User: An isoleucine on one helix of the target, a homeodomain-like domain, lies against a cluster of CDR3 residues from a nanobody. I'd like to understand the site around it.

The target sequence is: MSNPKHDWYGHAVKQVKKYPDKLIAENTAQSALWMYAINKAIKQTEGMDNGEDRMKAVQLVYFEDRYTIAGAADKLGYAEMTIRRWLSAFANLAGEYAGY

The starting nanobody is: QVQLQESGGGLVQPGGSLRLSCAASGFFSLLDLVGWFRQAPGKEREFVAASTLRDGSTNYADSVKGRFTISTDNAKNTVYLQMNSLNSGDTAVYYCAASYFKALRYVPPLAFTYWGQGTQVTVSS

Expert: That isoleucine is the target's I24. CDR3 also reaches the target's Y19 to D21 and I42 to E46, while CDR1 lies near E52 and M55. Numbering is sequential along each chain, with no antibody scheme. Every structure and binding verdict here comes from computation rather than experiment. Each mutant is compared with the parent, meaning the best design so far.

User: What does P108→Y do in the nanobody's CDR3?

Expert: It is predicted to impair binding. The proline rests against the target's I24, and with tyrosine the model finds no reliable pose. Proline's compact ring may suit the space or hold the loop in shape.

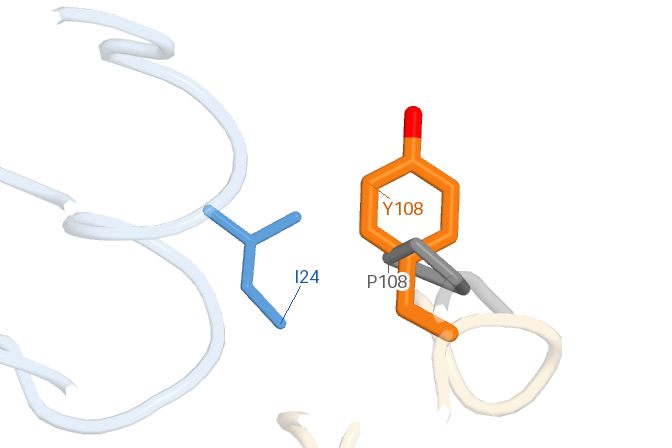
P108→Y beside the target's I24, with the old side chain gray, the new one orange and target residues blue. These views use one predicted model apiece and draw its polar contacts as dashes; only those that persist from model to model count as bonds in the text.

User: And Y114→L, at the end of CDR3?

Expert: This mutant is a much poorer predicted binder. The tyrosine lies against the target's E46 and hydrogen-bonds to it. Leucine has neither the flat ring nor the hydroxyl, and its placement is uncertain.

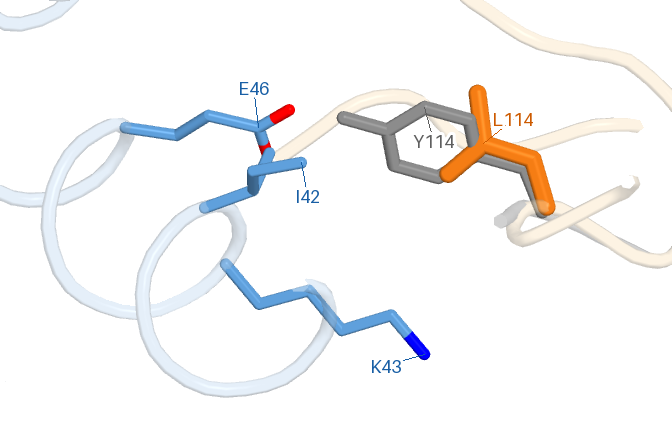
Y114→L laid onto the parent's pose, with the target's I42, K43 and E46.

User: What about a polar side chain there, Y114→E?

Expert: The change is computed to be strongly unfavorable. No dependable complex emerges, but glutamate would put a negative charge beside the target's E46, probably replacing a hydrogen bond with repulsion.

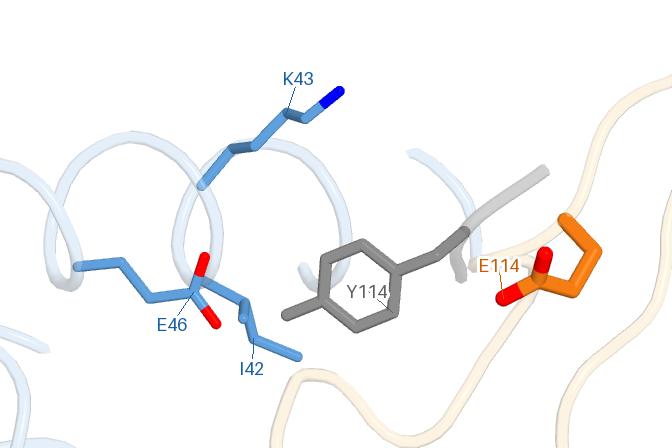
Y114→E near the target's I42, K43 and E46.

User: How does Y100→H fare in CDR3?

Expert: By the model, it is less likely to bind. The nanobody's Y100 nestles among the target's Y19, P20, I42, Q59 and F63, a largely hydrophobic patch. Histidine is smaller and more polar, so it may fill that space less well, though its pose is unresolved.

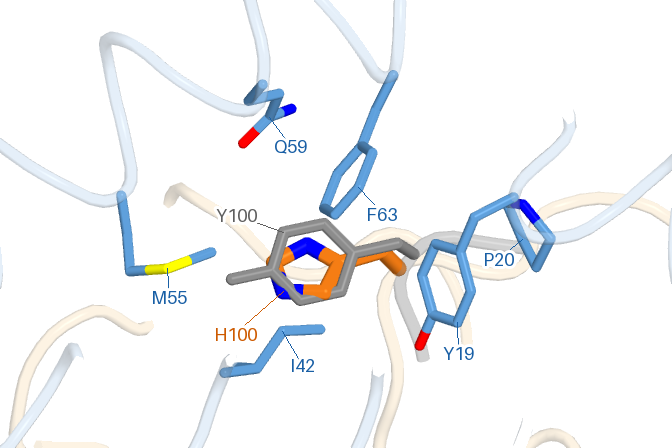
Y100→H amid the target's Y19, P20, I42, M55, Q59 and F63.

User: Over in CDR1, what comes of F27→N?

Expert: A poorer predicted binder. Phenylalanine covers the target's E46, G51 and E52, where a ring can lie against backbone and the carbon portions of the glutamates. Asparagine presumably offers too little surface, and the model cannot place this mutant with assurance.

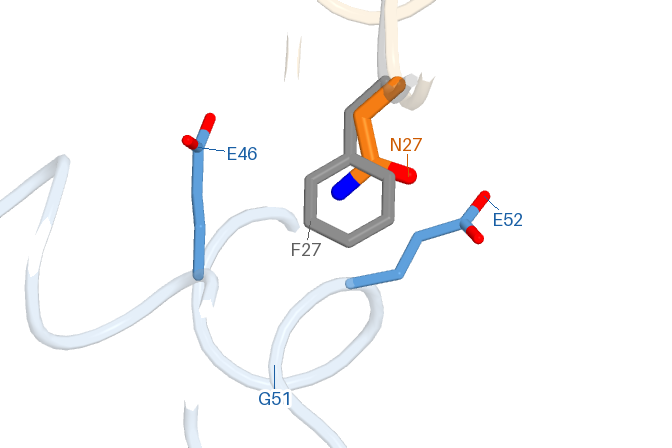
F27→N by the target's E46, G51 and E52.

User: What happens with Y114→F?

Expert: It is predicted to impair binding, though less severely than leucine or glutamate. Only the hydroxyl is removed, and with it the means of hydrogen-bonding to the target's E46. The pose is again uncertain, but the series suggests that ring and hydroxyl both contribute.

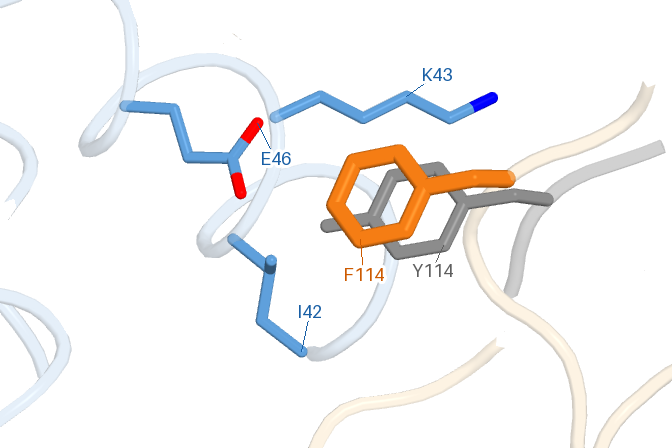
Y114→F next to the target's I42, K43 and E46.

User: And Y100→D?

Expert: That mutant is far less likely to bind, by the model, and has no trustworthy pose. Aspartate would bring a short, charged group into the space by the target's P20, I42 and F63, probably losing the ring's contacts while paying to shed water.

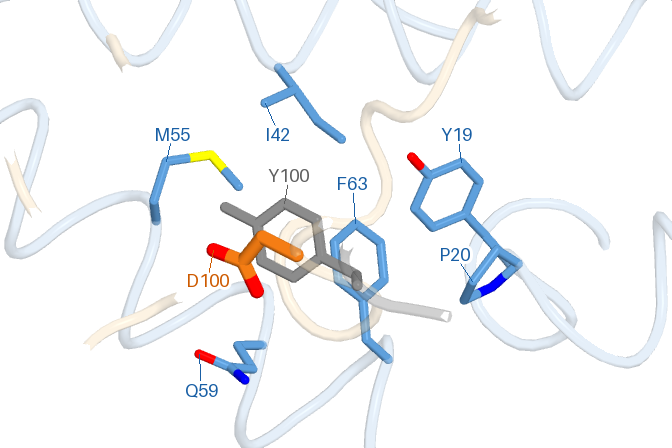
Y100→D overlaid on the parent's pose, with the target's Y19, P20, I42, M55, Q59 and F63.

User: How about T113→I in CDR3?

Expert: This one is a better predicted binder and becomes the parent. Threonine hydrogen-bonds to the target's Y19 and touches I42. Isoleucine gives up that bond but fits against N39, I42 and K43, keeping the backbone hydrogen bond to K43. Broader nonpolar contact with this helix seems to be worth more than the hydroxyl.

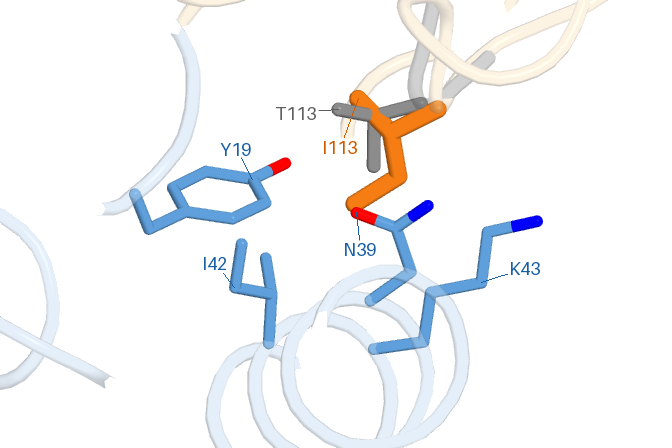
T113→I with the target's Y19, N39, I42 and K43.

User: What does F27→R do?

Expert: The change is computed to be highly unfavorable. In this parent, phenylalanine contacts the target's E46, E52 and M55. Arginine still touches E52 and M55 and forms a salt bridge with E46, so the contacts alone don't explain the loss. Perhaps a flexible, charged chain is a poor substitute for a flat hydrophobic ring.

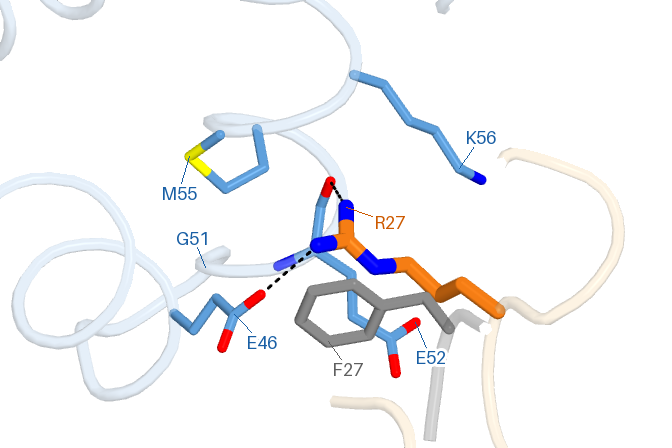
F27→R among the target's E46, G51, E52, M55 and K56.

User: And A111→N, in CDR3?

Expert: Binding is predicted to be greatly impaired. Alanine's methyl group sits against the target's I24, and the mutant cannot be positioned reliably. A larger, polar amide may fit badly against that hydrophobic side chain.

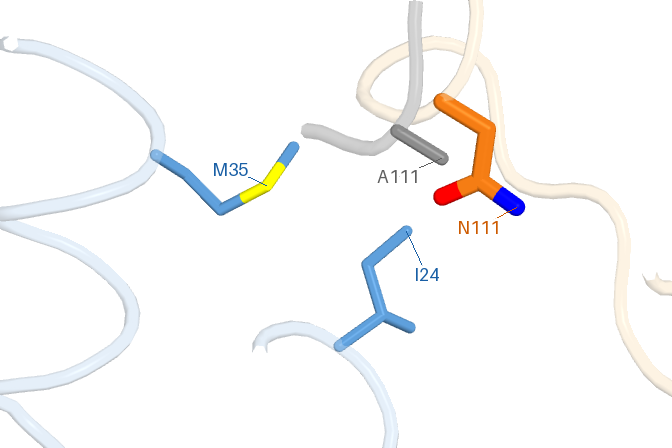
A111→N near the target's I24 and M35.

User: What is the result of F101→K in the same loop?

Expert: By the model, it is far more likely to bind, so it is the new parent and carries I113 along. Phenylalanine lies across the target's P20, D21 and I24. Lysine loses P20, keeps the others and adds a salt bridge to D21. Elsewhere, the nanobody's K102 pairs with the target's E64, and its Y106 meets I24. The gain may therefore reflect the loop settling differently as well as the new charge.

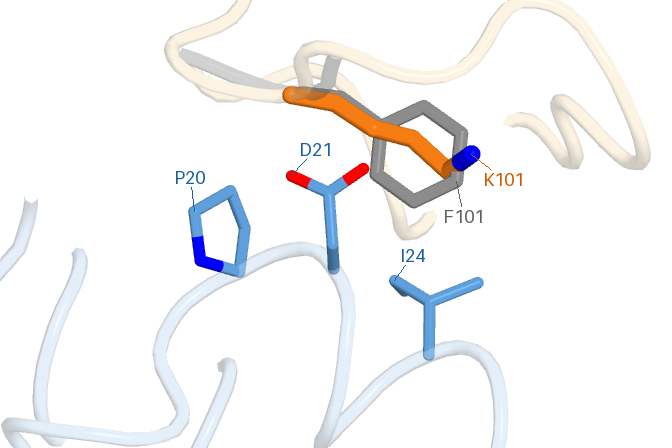
F101→K beside the target's P20, D21 and I24.

User: What if I113→T restores the threonine in this parent?

Expert: The mutant is a poorer predicted binder, so isoleucine stays. Threonine hydrogen-bonds to the target's Y19 and N39 and still touches I42, but loses the contacts with K43. The nanobody's L110 gains a backbone hydrogen bond to N39 while leaving I24. With either phenylalanine or lysine at 101, nonpolar contact at 113 appears to outweigh added hydrogen bonds.

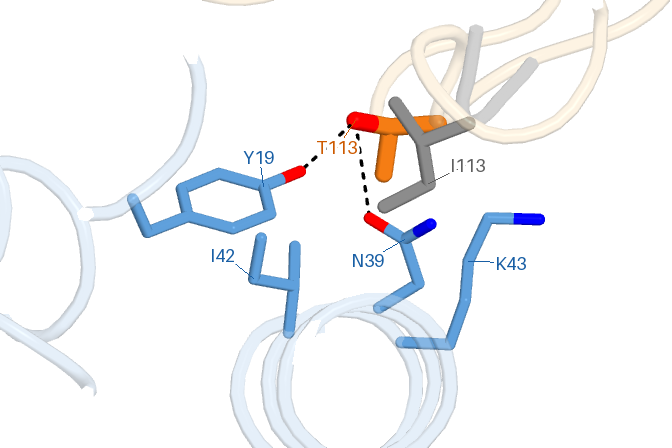
I113→T with the target's Y19, N39, I42 and K43.

User: How does A111→Y turn out?

Expert: It is computed to be very unfavorable. Tyrosine still touches the target's I24, but other contacts shift. The nanobody's K101 loses I24, its L30 loses Q59, and its Y100 exchanges P20 for M55. Together with the asparagine result, this suggests little room at 111, with extra bulk displacing the surrounding interface.

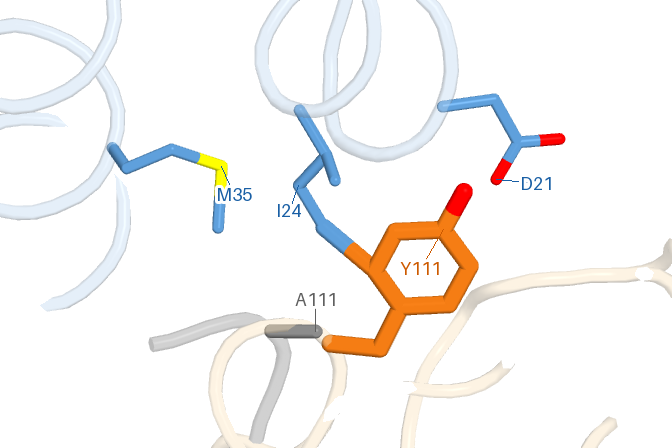
A111→Y by the target's D21, I24 and M35.

User: What about Y100→N?

Expert: A much poorer predicted binder, with no settled pose. Asparagine resembles aspartate without the charge, so charge alone is unlikely to explain the losses here. More probably, both are too short and polar to span the target's patch from Y19 to F63.

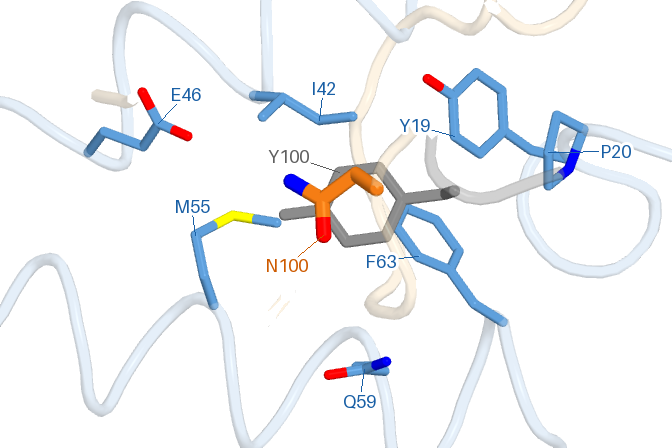
Y100→N superimposed on the parent's pose, with the target's Y19, P20, I42, E46, M55, Q59 and F63.

User: And F27→E?

Expert: It is predicted to impair binding sharply. The parent's ring touches the target's E46 and E52, whereas glutamate keeps only E52 and puts like charges close together. The nanobody's L30 also comes away from M55 and Q59, and its D32 is no longer near E64. Neither charge nor a neutral amide matches phenylalanine, which suggests that this acidic spot is best met with hydrophobic surface.

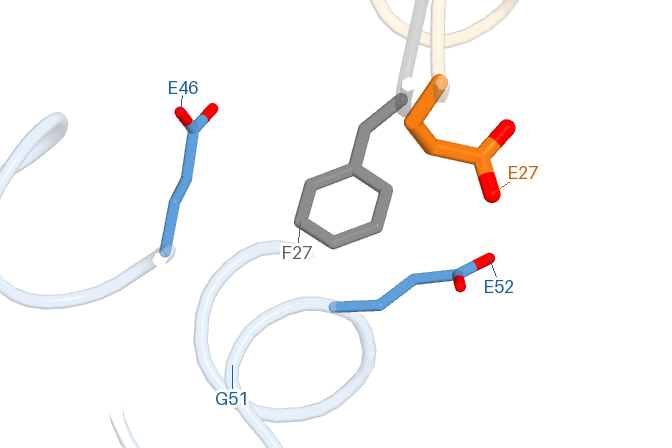
F27→E near the target's E46, G51 and E52.

User: What does K101→Y do?

Expert: The change is predicted to improve binding, and this mutant takes over as parent. Tyrosine gives up the salt bridge to the target's D21, but regains P20 while still touching D21 and I24. The nanobody's K102 loses its pairing with E64, and its L30 loses contact with Q59, so those salt bridges seem dispensable. Tyrosine touches the same residues as the original phenylalanine, which leaves its advantage unexplained. A polar tip, shared with lysine, might suit this spot.

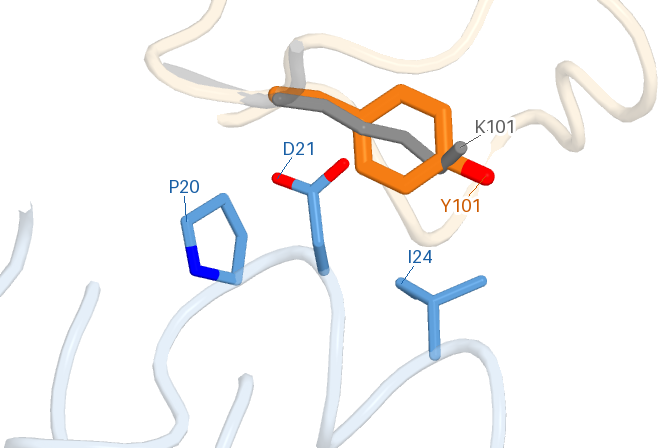
K101→Y beside the target's P20, D21 and I24.

User: How does Y100→S compare with this parent?

Expert: It is much less likely to bind, by the model, and its position on the target is unclear. Serine has a hydroxyl but cannot reproduce the ring's reach across the target's Y19, P20, I42, Q59 and F63. Histidine, the only replacement with a ring, suffers the mildest loss here, consistent with a need for aromatic bulk.

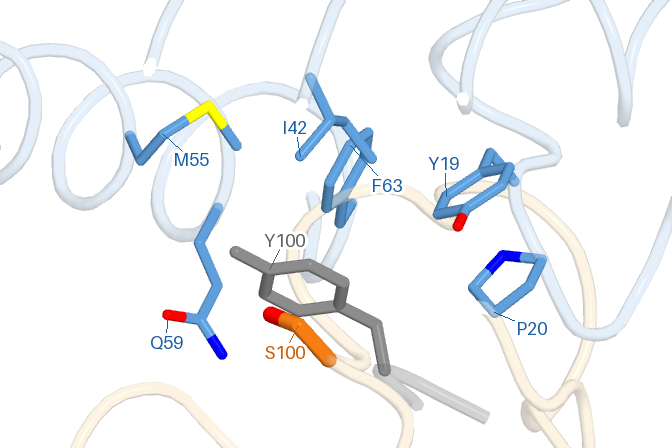
Y100→S placed on the parent's pose, with the target's Y19, P20, I42, M55, Q59 and F63.

User: And Y101→R?

Expert: That is computed to be strongly unfavorable, so tyrosine stays. Arginine keeps contact with the target's P20 and I24 and forms a salt bridge to D21, while the nanobody's L110 loses I24. Lysine makes that bridge too and fares well, so neither charge nor a polar tip is enough. The broad guanidinium group may disturb the loop around I24, but the contacts don't fully account for so large a loss.

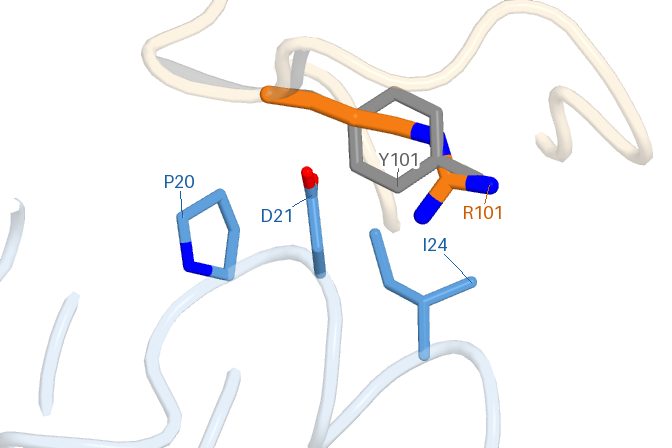
Y101→R with the target's P20, D21 and I24.

User: Which design comes out best overall?

Expert: The one carrying F101→Y/T113→I, a far better predicted binder than the start, with a confidently modelled interface.

Its sequence is: QVQLQESGGGLVQPGGSLRLSCAASGFFSLLDLVGWFRQAPGKEREFVAASTLRDGSTNYADSVKGRFTISTDNAKNTVYLQMNSLNSGDTAVYYCAASYYKALRYVPPLAFIYWGQGTQVTVSS

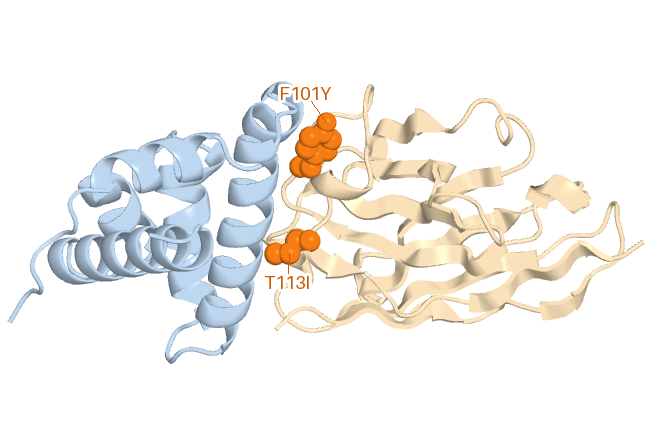
The final complex, with the target pale blue, the nanobody pale orange and the side chains changed by F101→Y/T113→I as orange spheres.

User: So what does this target want from a binder?

Expert: The predictions favor aromatic rings at distinct sites. The nanobody's Y100 fills the target's patch formed by Y19, P20, I42, Q59 and F63, and its F27 covers E46, G51 and E52. Its Y114 offers E46 both a ring and a hydroxyl. At 101, tyrosine does best across the target's P20, D21 and I24, with lysine the next choice. At 113, isoleucine is favored over threonine against the helix bearing N39, I42 and K43.

Near the target's I24, the model prefers the compact P108 and A111. The nanobody's L30 and L110, its R54 salt bridge to E64, and the backbone hydrogen bonds from K102 and A103 to D21 also line the interface, though no mutant tests them directly.

The predictions argue against small polar residues at 100, polar or charged ones at 27, loss of the tyrosine at 114, bulk at 108 or 111, and arginine at 101. Although the site is rich in acidic residues, a new salt bridge is no guarantee of better predicted binding.